Designing a nanobody against a bacterial tRNA uridine(34) hydroxylase N-terminal domain-containing protein

A phenylalanine on a helix, with glutamates about a turn away on either side, was the most distinctive residue of this site. It belonged to our target, a bacterial tRNA uridine(34) hydroxylase N-terminal domain-containing protein, and the binder was a nanobody of 122 residues.

The target sequence was: MEKQYRVLLYYQYVPIEDPETFTAEHLAFCKELGLLGRILVSAEGLNGTVSGTIEQTDKYMQALKEDPRFASMPIKIDEADGHAFKKCTSVIGMN

The nanobody started as: QVQLQESGGGSVQPGGSLTLSCAASGYTAIINYMGWFRQAPGKENEGVAAIQVHTGRTTYADSVKGRFTISRDNAKDTVYLRMNSLKPEDTAIYYCASTFGFYPDFSYFKYWGQGTQVTVSS

Folding the sequences together gives this model.
């Protein structure tokens, strides 16, 4: 297989009631999956760019689809030869 | 694609204790929350307790705080509900449920077990 990774780019304007808790739990989930990238979280929404294997990104997209806030969120998918990022971070956005 | 199997239900006198178990199987790698719900005769389904599988953060209904404890086995995919100081109003069918979503509200659990009966009576 020549390309075994994807880069996902997504954003959604949606209320996030407790963005600090969401950030901590979402980061733990992404690290458990093995995703790398940067995810910006605020009370007004989510904006992320992450990379992972086909399997890791399929799992991540399935989890997003099961959340009613993100179920309809468009996800841009690009293929890649490896990870585009060196670590996984999640950042609280300023409101 | 998640199967949930409850066990541990039964009959107990008021003030007694029971521990329910829920084993998850299938596509479990992306479960974010597992929890317990109950439906008493003639009442709507209510959330009882939930646990975030990655951080261990727990949430309880006010009616069970201090009496019930949700926990998760570190070997994973199994959660427990330890129910102490049981009252007749705790009588219900208890359901295990899970979600891949990241929202802690009981409203978003999509995968459900078949339920286990808990009866509290003299």
């Amino acid at each position: 297989m020549e390309k075994q990774y994807r880069v996902l780019l997504y954003y959604q304007y949606v209320p996030i009631e407790d963005p600090e808790t969401f950030t901590a739990e979402h980061l733990a989930f992404c690290k458990e999956l093995g995703l790398l990238g940067r995810i910006l979280v605020s009370a007004e929404g989510l904006n992320g760019t992450v990379s992972g294997t086909i399997e890791q990104t399929d799992k991540y997209m399935q989890a997003l689809k099961e959340d009613p806030r993100f179920a309809s969120m468009p996800i841009k998918i690009d293929e890649a030869d490896g990870h585009a990022f060196k670590k996984c971070t999640s950042v609280i956005g300023m409101n | 694609q998640v199967q949930l199997q409850e066990s541990g239900g039964g009959s107990v006198q008021p003030g007694g204790s029971l521990t329910l178990s829920c084993a998850a199987s299938g596509y479990t790698a992306i479960i974010n929350y597992m929890g317990w719900f109950r439906q008493a005769p003639g009442k709507e389904n209510e959330g009882v307790a939930a646990i975030q599988v990655h951080t261990g953060r727990t949430t309880y209904a006010d009616s069970v705080k201090g009496r019930f404890t949700i926990s998760r086995d570190n070997a994973k995919d199994t959660v427990y509900l330890r129910m102490n100081s049981l009252k007749p109003e705790d009588t219900a069918i208890y359901y295990c449920a899970s979600t891949f979503g990241f929202y802690p509200d009981f409203s978003y659990f999509k995968y459900w077990g078949q339920g286990t009966q808990v009866t509290v009576s003299s």

Every structure and outcome here came from computation, and none was measured in an assay. Residues were numbered sequentially along each chain, without an antibody scheme. Each candidate was made from the best design so far, which I'll call the current lead.

We began with H54R, in the nanobody's CDR2, and with it the binder was expected to bind more tightly. The starting design had no reliable placement on the target. The arginine lay against target A28, F29 and E32 and formed a salt bridge with that glutamate, so its reach and positive charge plausibly supplied an anchor. This became the current lead.

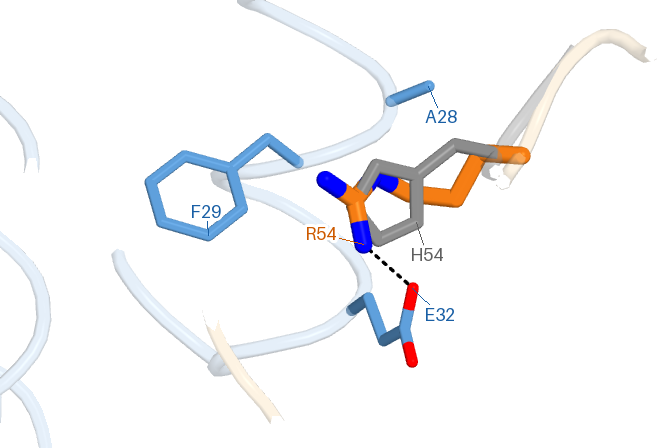
H54R is shown with the old side chain in gray, the new one in orange, and target A28, F29 and E32 in blue. Each close-up shows one of several predicted models, with close polar atoms joined by dashes; only those that persist from model to model count as bonds in the text.

F102Y, in CDR3, was predicted to come out behind the current lead if tested. The phenylalanine had nestled among target F22, H26, F29, A63 and L64, with backbone hydrogen bonds to D67 and R69. Tyrosine kept only F22 and the bond to R69, while picking up target E25. Its hydroxyl was probably unwelcome in that largely nonpolar pocket.

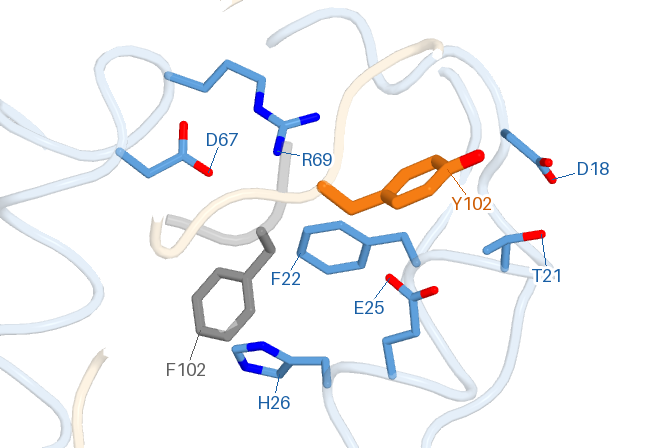
F102Y is shown with target residues including F22, E25, H26, D67 and R69.

Judged against the current lead, N32R in CDR1 with Y103D in CDR3 conferred greatly diminished predicted binding. Binder N32 had rested on target F29, and binder Y103 on target R69, but now the complex could not be modelled with confidence. An aspartate near an arginine might have sounded attractive, though with two mutations together I couldn't tell which did the damage.

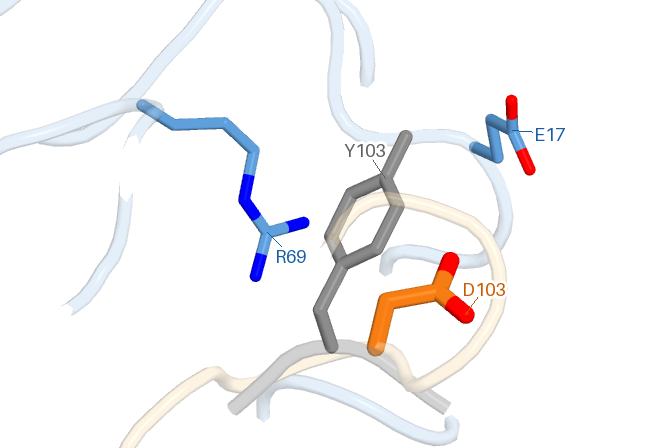
Y103D is laid onto the earlier design's pose, beside target E17 and R69.

With F100L, in CDR3, the binder was expected to bind less tightly. The ring had spanned target Q62, A63 and E66, whereas leucine reached only E66. Binder Y111 also lost its hydrogen bond to that glutamate, and new contacts from binder A29 and Y33 apparently did not compensate.

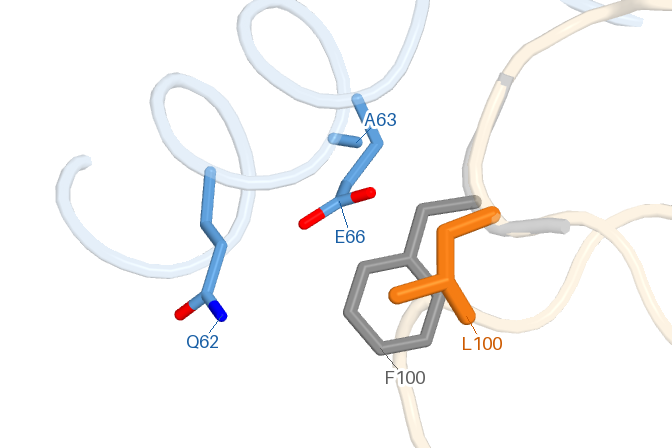
F100L is shown beside target Q62, A63 and E66.

The next candidate paired I30V, in CDR1, with F100I, and was predicted to fall far behind the current lead in a test. Binder I30 had touched target F29, K59 and Q62, close to where binder F100 lay. With both side chains made smaller, no dependable arrangement emerged, and neither mutation could be blamed alone.

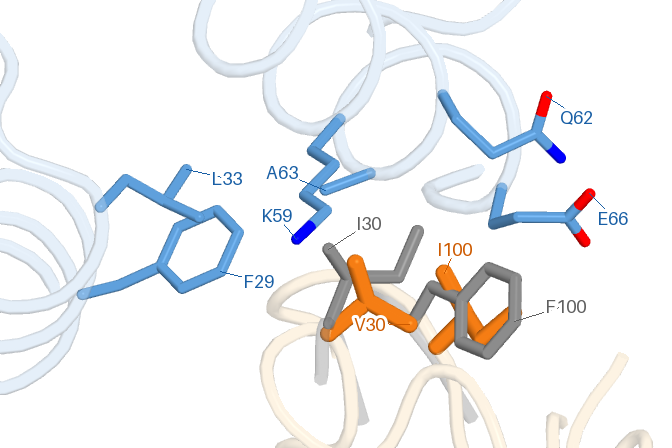
I30V and F100I are shown with target F29, L33, K59, Q62, A63 and E66.

Against the current lead, F100M with Y103W conferred diminished binding in the model. Methionine held on to target E66 but gave up Q62 and A63, while tryptophan leaned on target R69 as the tyrosine had. Perhaps methionine offered nothing in exchange for the lost packing, but the bulkier tryptophan could also have been responsible.

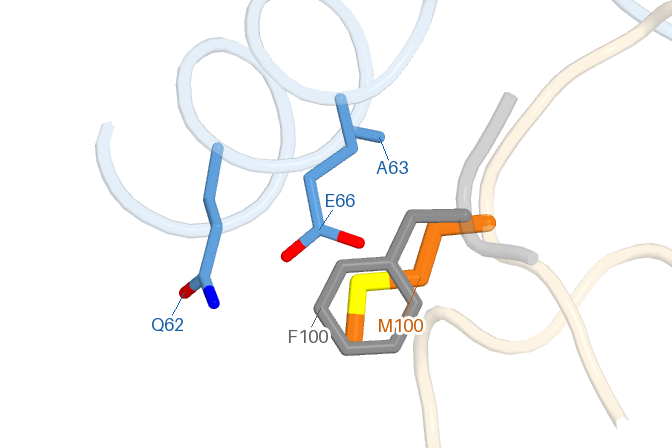
F100M is shown beside target Q62, A63 and E66.

With F100N, the binder was expected to bind more tightly. Asparagine also gave up target Q62 and A63, but it made a hydrogen bond to E66. An amide can donate such a bond to a carboxylate, which the side chains of leucine and methionine cannot, and I inferred that this outweighed the lost packing. The current lead now carried H54R and F100N.

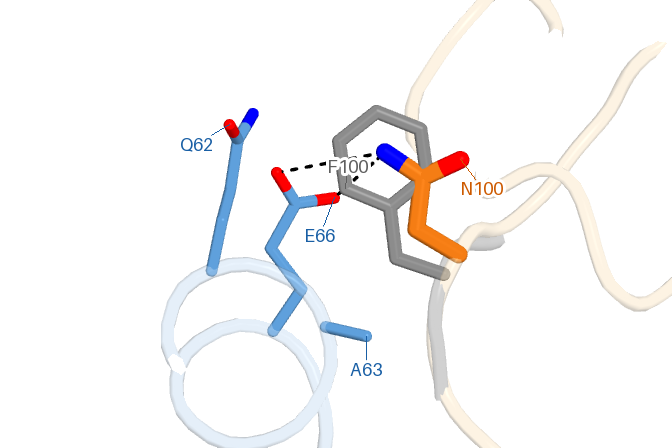
F100N is shown beside target Q62, A63 and E66.

Y27L, in CDR1, was predicted to trail the current lead if tested. Tyrosine had lain against target K59, while leucine only grazed K59 and Q62, and binder F102 lost touch with target A63. A broad ring probably made a better resting place for the lysine's long hydrocarbon stem.

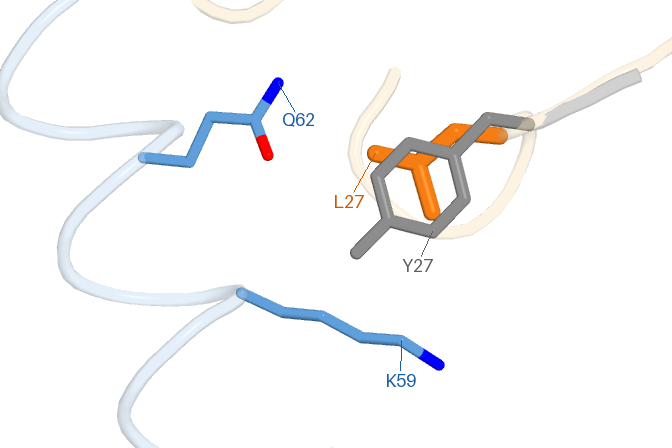
Y27L is shown beside target K59 and Q62.

Judged against the current lead, R54H conferred greatly diminished predicted binding. Restoring the histidine removed the arginine that had covered target A28 and F29 and paired with E32, and the nanobody's placement became uncertain again. Binder N100 evidently could not stand in for that anchor.

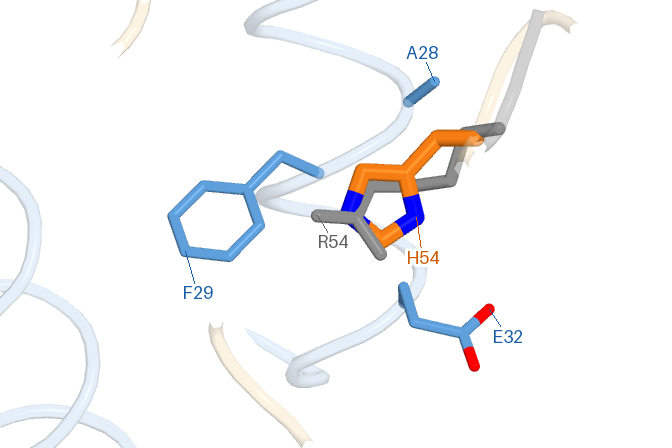
R54H is shown beside target A28, F29 and E32.

With Q52N in CDR2 and Y103S in CDR3, the binder was expected to bind far more tightly. Asparagine met target E25 as glutamine had, and serine only brushed target R69, where the tyrosine had rested. Meanwhile binder Y108 gained a hydrogen bond to R69 and contact with target D67, and binder I30 reached target A63. Smaller side chains may have let the loops settle closer, although neither mutation was tried alone. Both joined the current lead.

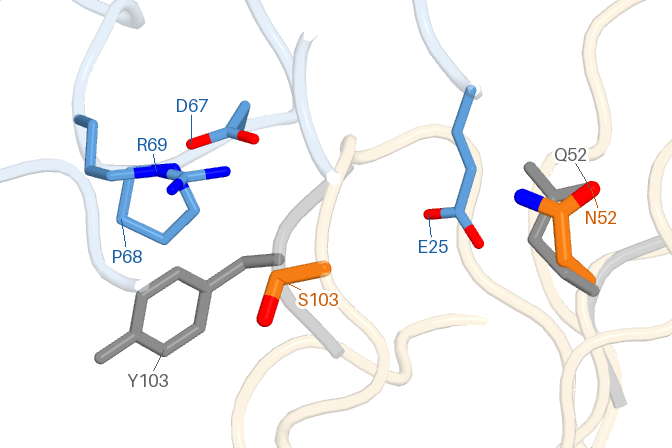
Y103S and Q52N are shown with target E25, D67, P68 and R69.

I30L was predicted to come out behind this new lead if tested. Isoleucine had bridged target F29 on one helix and K59, Q62 and A63 on another. Leucine kept all but A63. The two side chains are the same size, so the position of the branch seemed to matter.

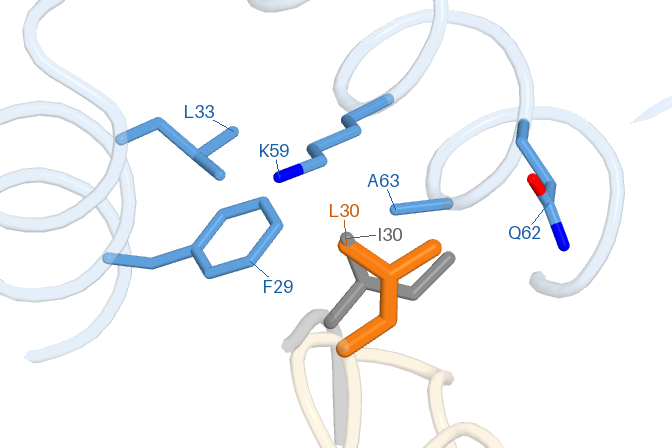
I30L is shown among target F29, L33, K59, Q62 and A63.

Relative to the current lead, I31M in CDR1 with N100R conferred diminished computed binding. Binder position 31 had no lasting contact with the target before or after. Arginine replaced the asparagine's hydrogen bond to target E66 with a salt bridge, while binder F102 lost target L64. The longer side chain may have nudged CDR3 out of its best fit, though an indirect effect of the methionine remained possible.

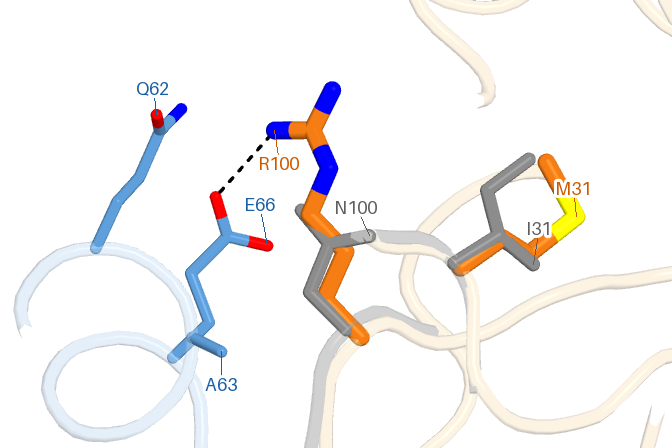
N100R and I31M are shown with target Q62, A63 and E66.

With I30V, this time alone, the binder was expected to bind far less tightly. Valine kept target F29 and K59 but fell short of Q62 and A63, although binder Y27 now reached Q62. Taken with the leucine result, this suggested that the space between the helices called for both the length and the shape of isoleucine.

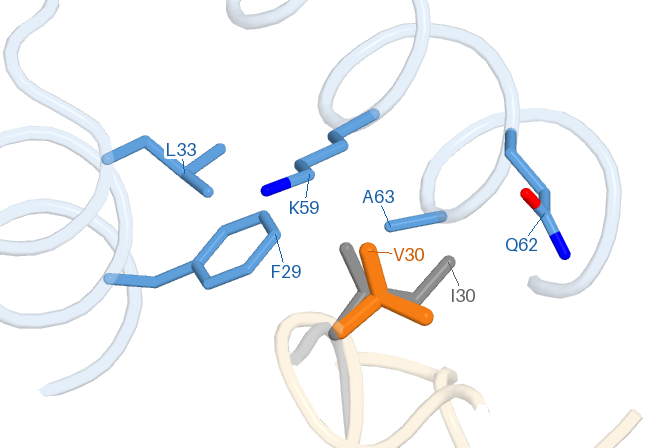
I30V is shown among target F29, L33, K59, Q62 and A63.

N52P with Y111I, in CDR3, was predicted to finish far behind the current lead if tested. Proline still touched target E25, but isoleucine lost the tyrosine's packing and hydrogen bond with target E66. Binder I30 came away from target F29, K59 and Q62, while binder T55 and F102 made new contacts around target E25. The nanobody seemed to have tilted, whether from a stiffened CDR2, the lost hold on E66, or both.

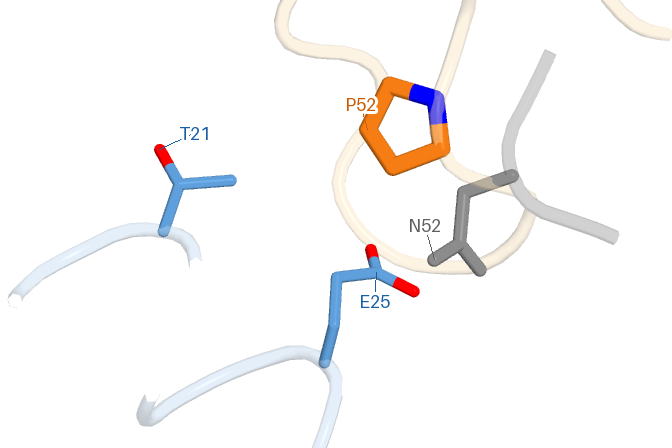
N52P is shown beside target T21 and E25.

F102Y came up again and, judged against the current lead, conferred greatly diminished predicted binding. This time tyrosine kept the backbone hydrogen bonds and the contacts with target F22, H26, F29 and D67, but lost A63, L64 and F70. In both backgrounds, then, the hydroxyl appeared to stop the ring from seating fully.

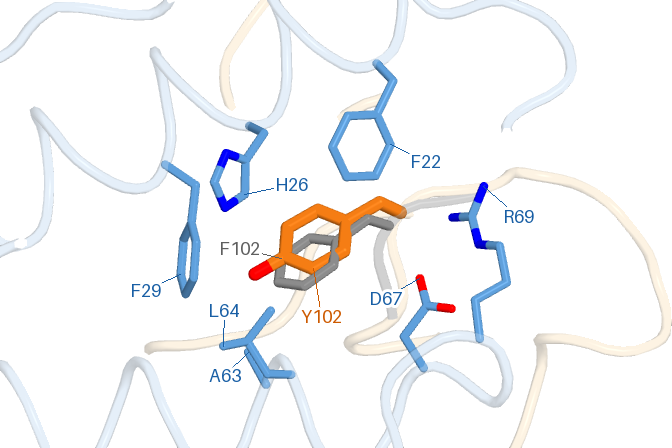
F102Y is shown among target F22, H26, F29, A63, L64, D67 and R69.

With R54L, the binder was expected to bind far less tightly. Leucine still touched target F29 and E32, but lost A28 and the salt bridge. Binder I30 also slid from target K59, Q62 and A63 toward E32 and L33. As with histidine, a shorter side chain without a firm positive charge seemed unable to hold the nanobody in place.

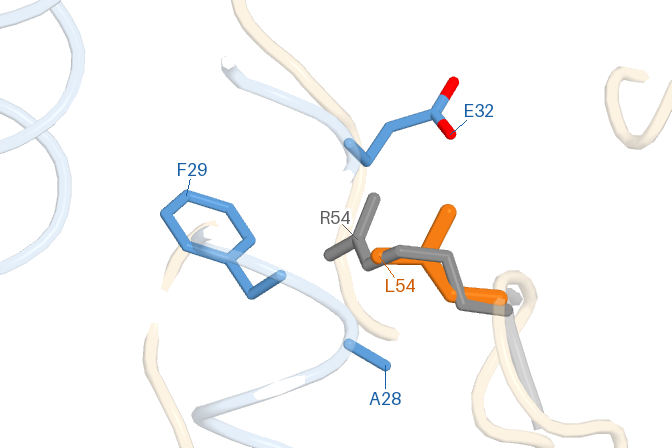
R54L is shown beside target A28, F29 and E32.

The best design overall carried H54R, F100N, Q52N and Y103S. It had a confidently modelled interface and was predicted to bind far better than the start.

Its sequence was: QVQLQESGGGSVQPGGSLTLSCAASGYTAIINYMGWFRQAPGKENEGVAAINVRTGRTTYADSVKGRFTISRDNAKDTVYLRMNSLKPEDTAIYYCASTNGFSPDFSYFKYWGQGTQVTVSS

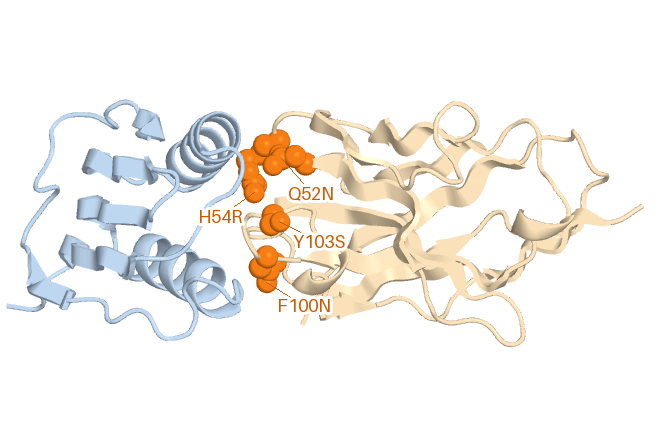
The whole final complex is shown with the target in pale blue, the binder in pale orange, and the side chains that differ from the start as orange spheres.

So what did this target want from a binder? At the nonpolar center, around target F29 and A63, the predictions favored phenylalanine at binder position 102 and isoleucine at 30. Around it they favored polar partners for the target's glutamates: binder R54 for E32, and a compact N100 along with Y111 for E66. Binder Y33 and R57 served target E25, though neither was varied. They also favored tyrosine at binder position 27 against target K59, and the smaller binder pair N52 and S103, with which Y108 bonded to target R69.

The changes to avoid, by these predictions, were a hydroxyl on binder F102, a shorter or differently branched side chain at 30, the loss of arginine at 54, and leucine at 27 or 100. Proline at 52, isoleucine at 111 and new charges at 32, 100 or 103 were also suspect, although each was seen only alongside another mutation.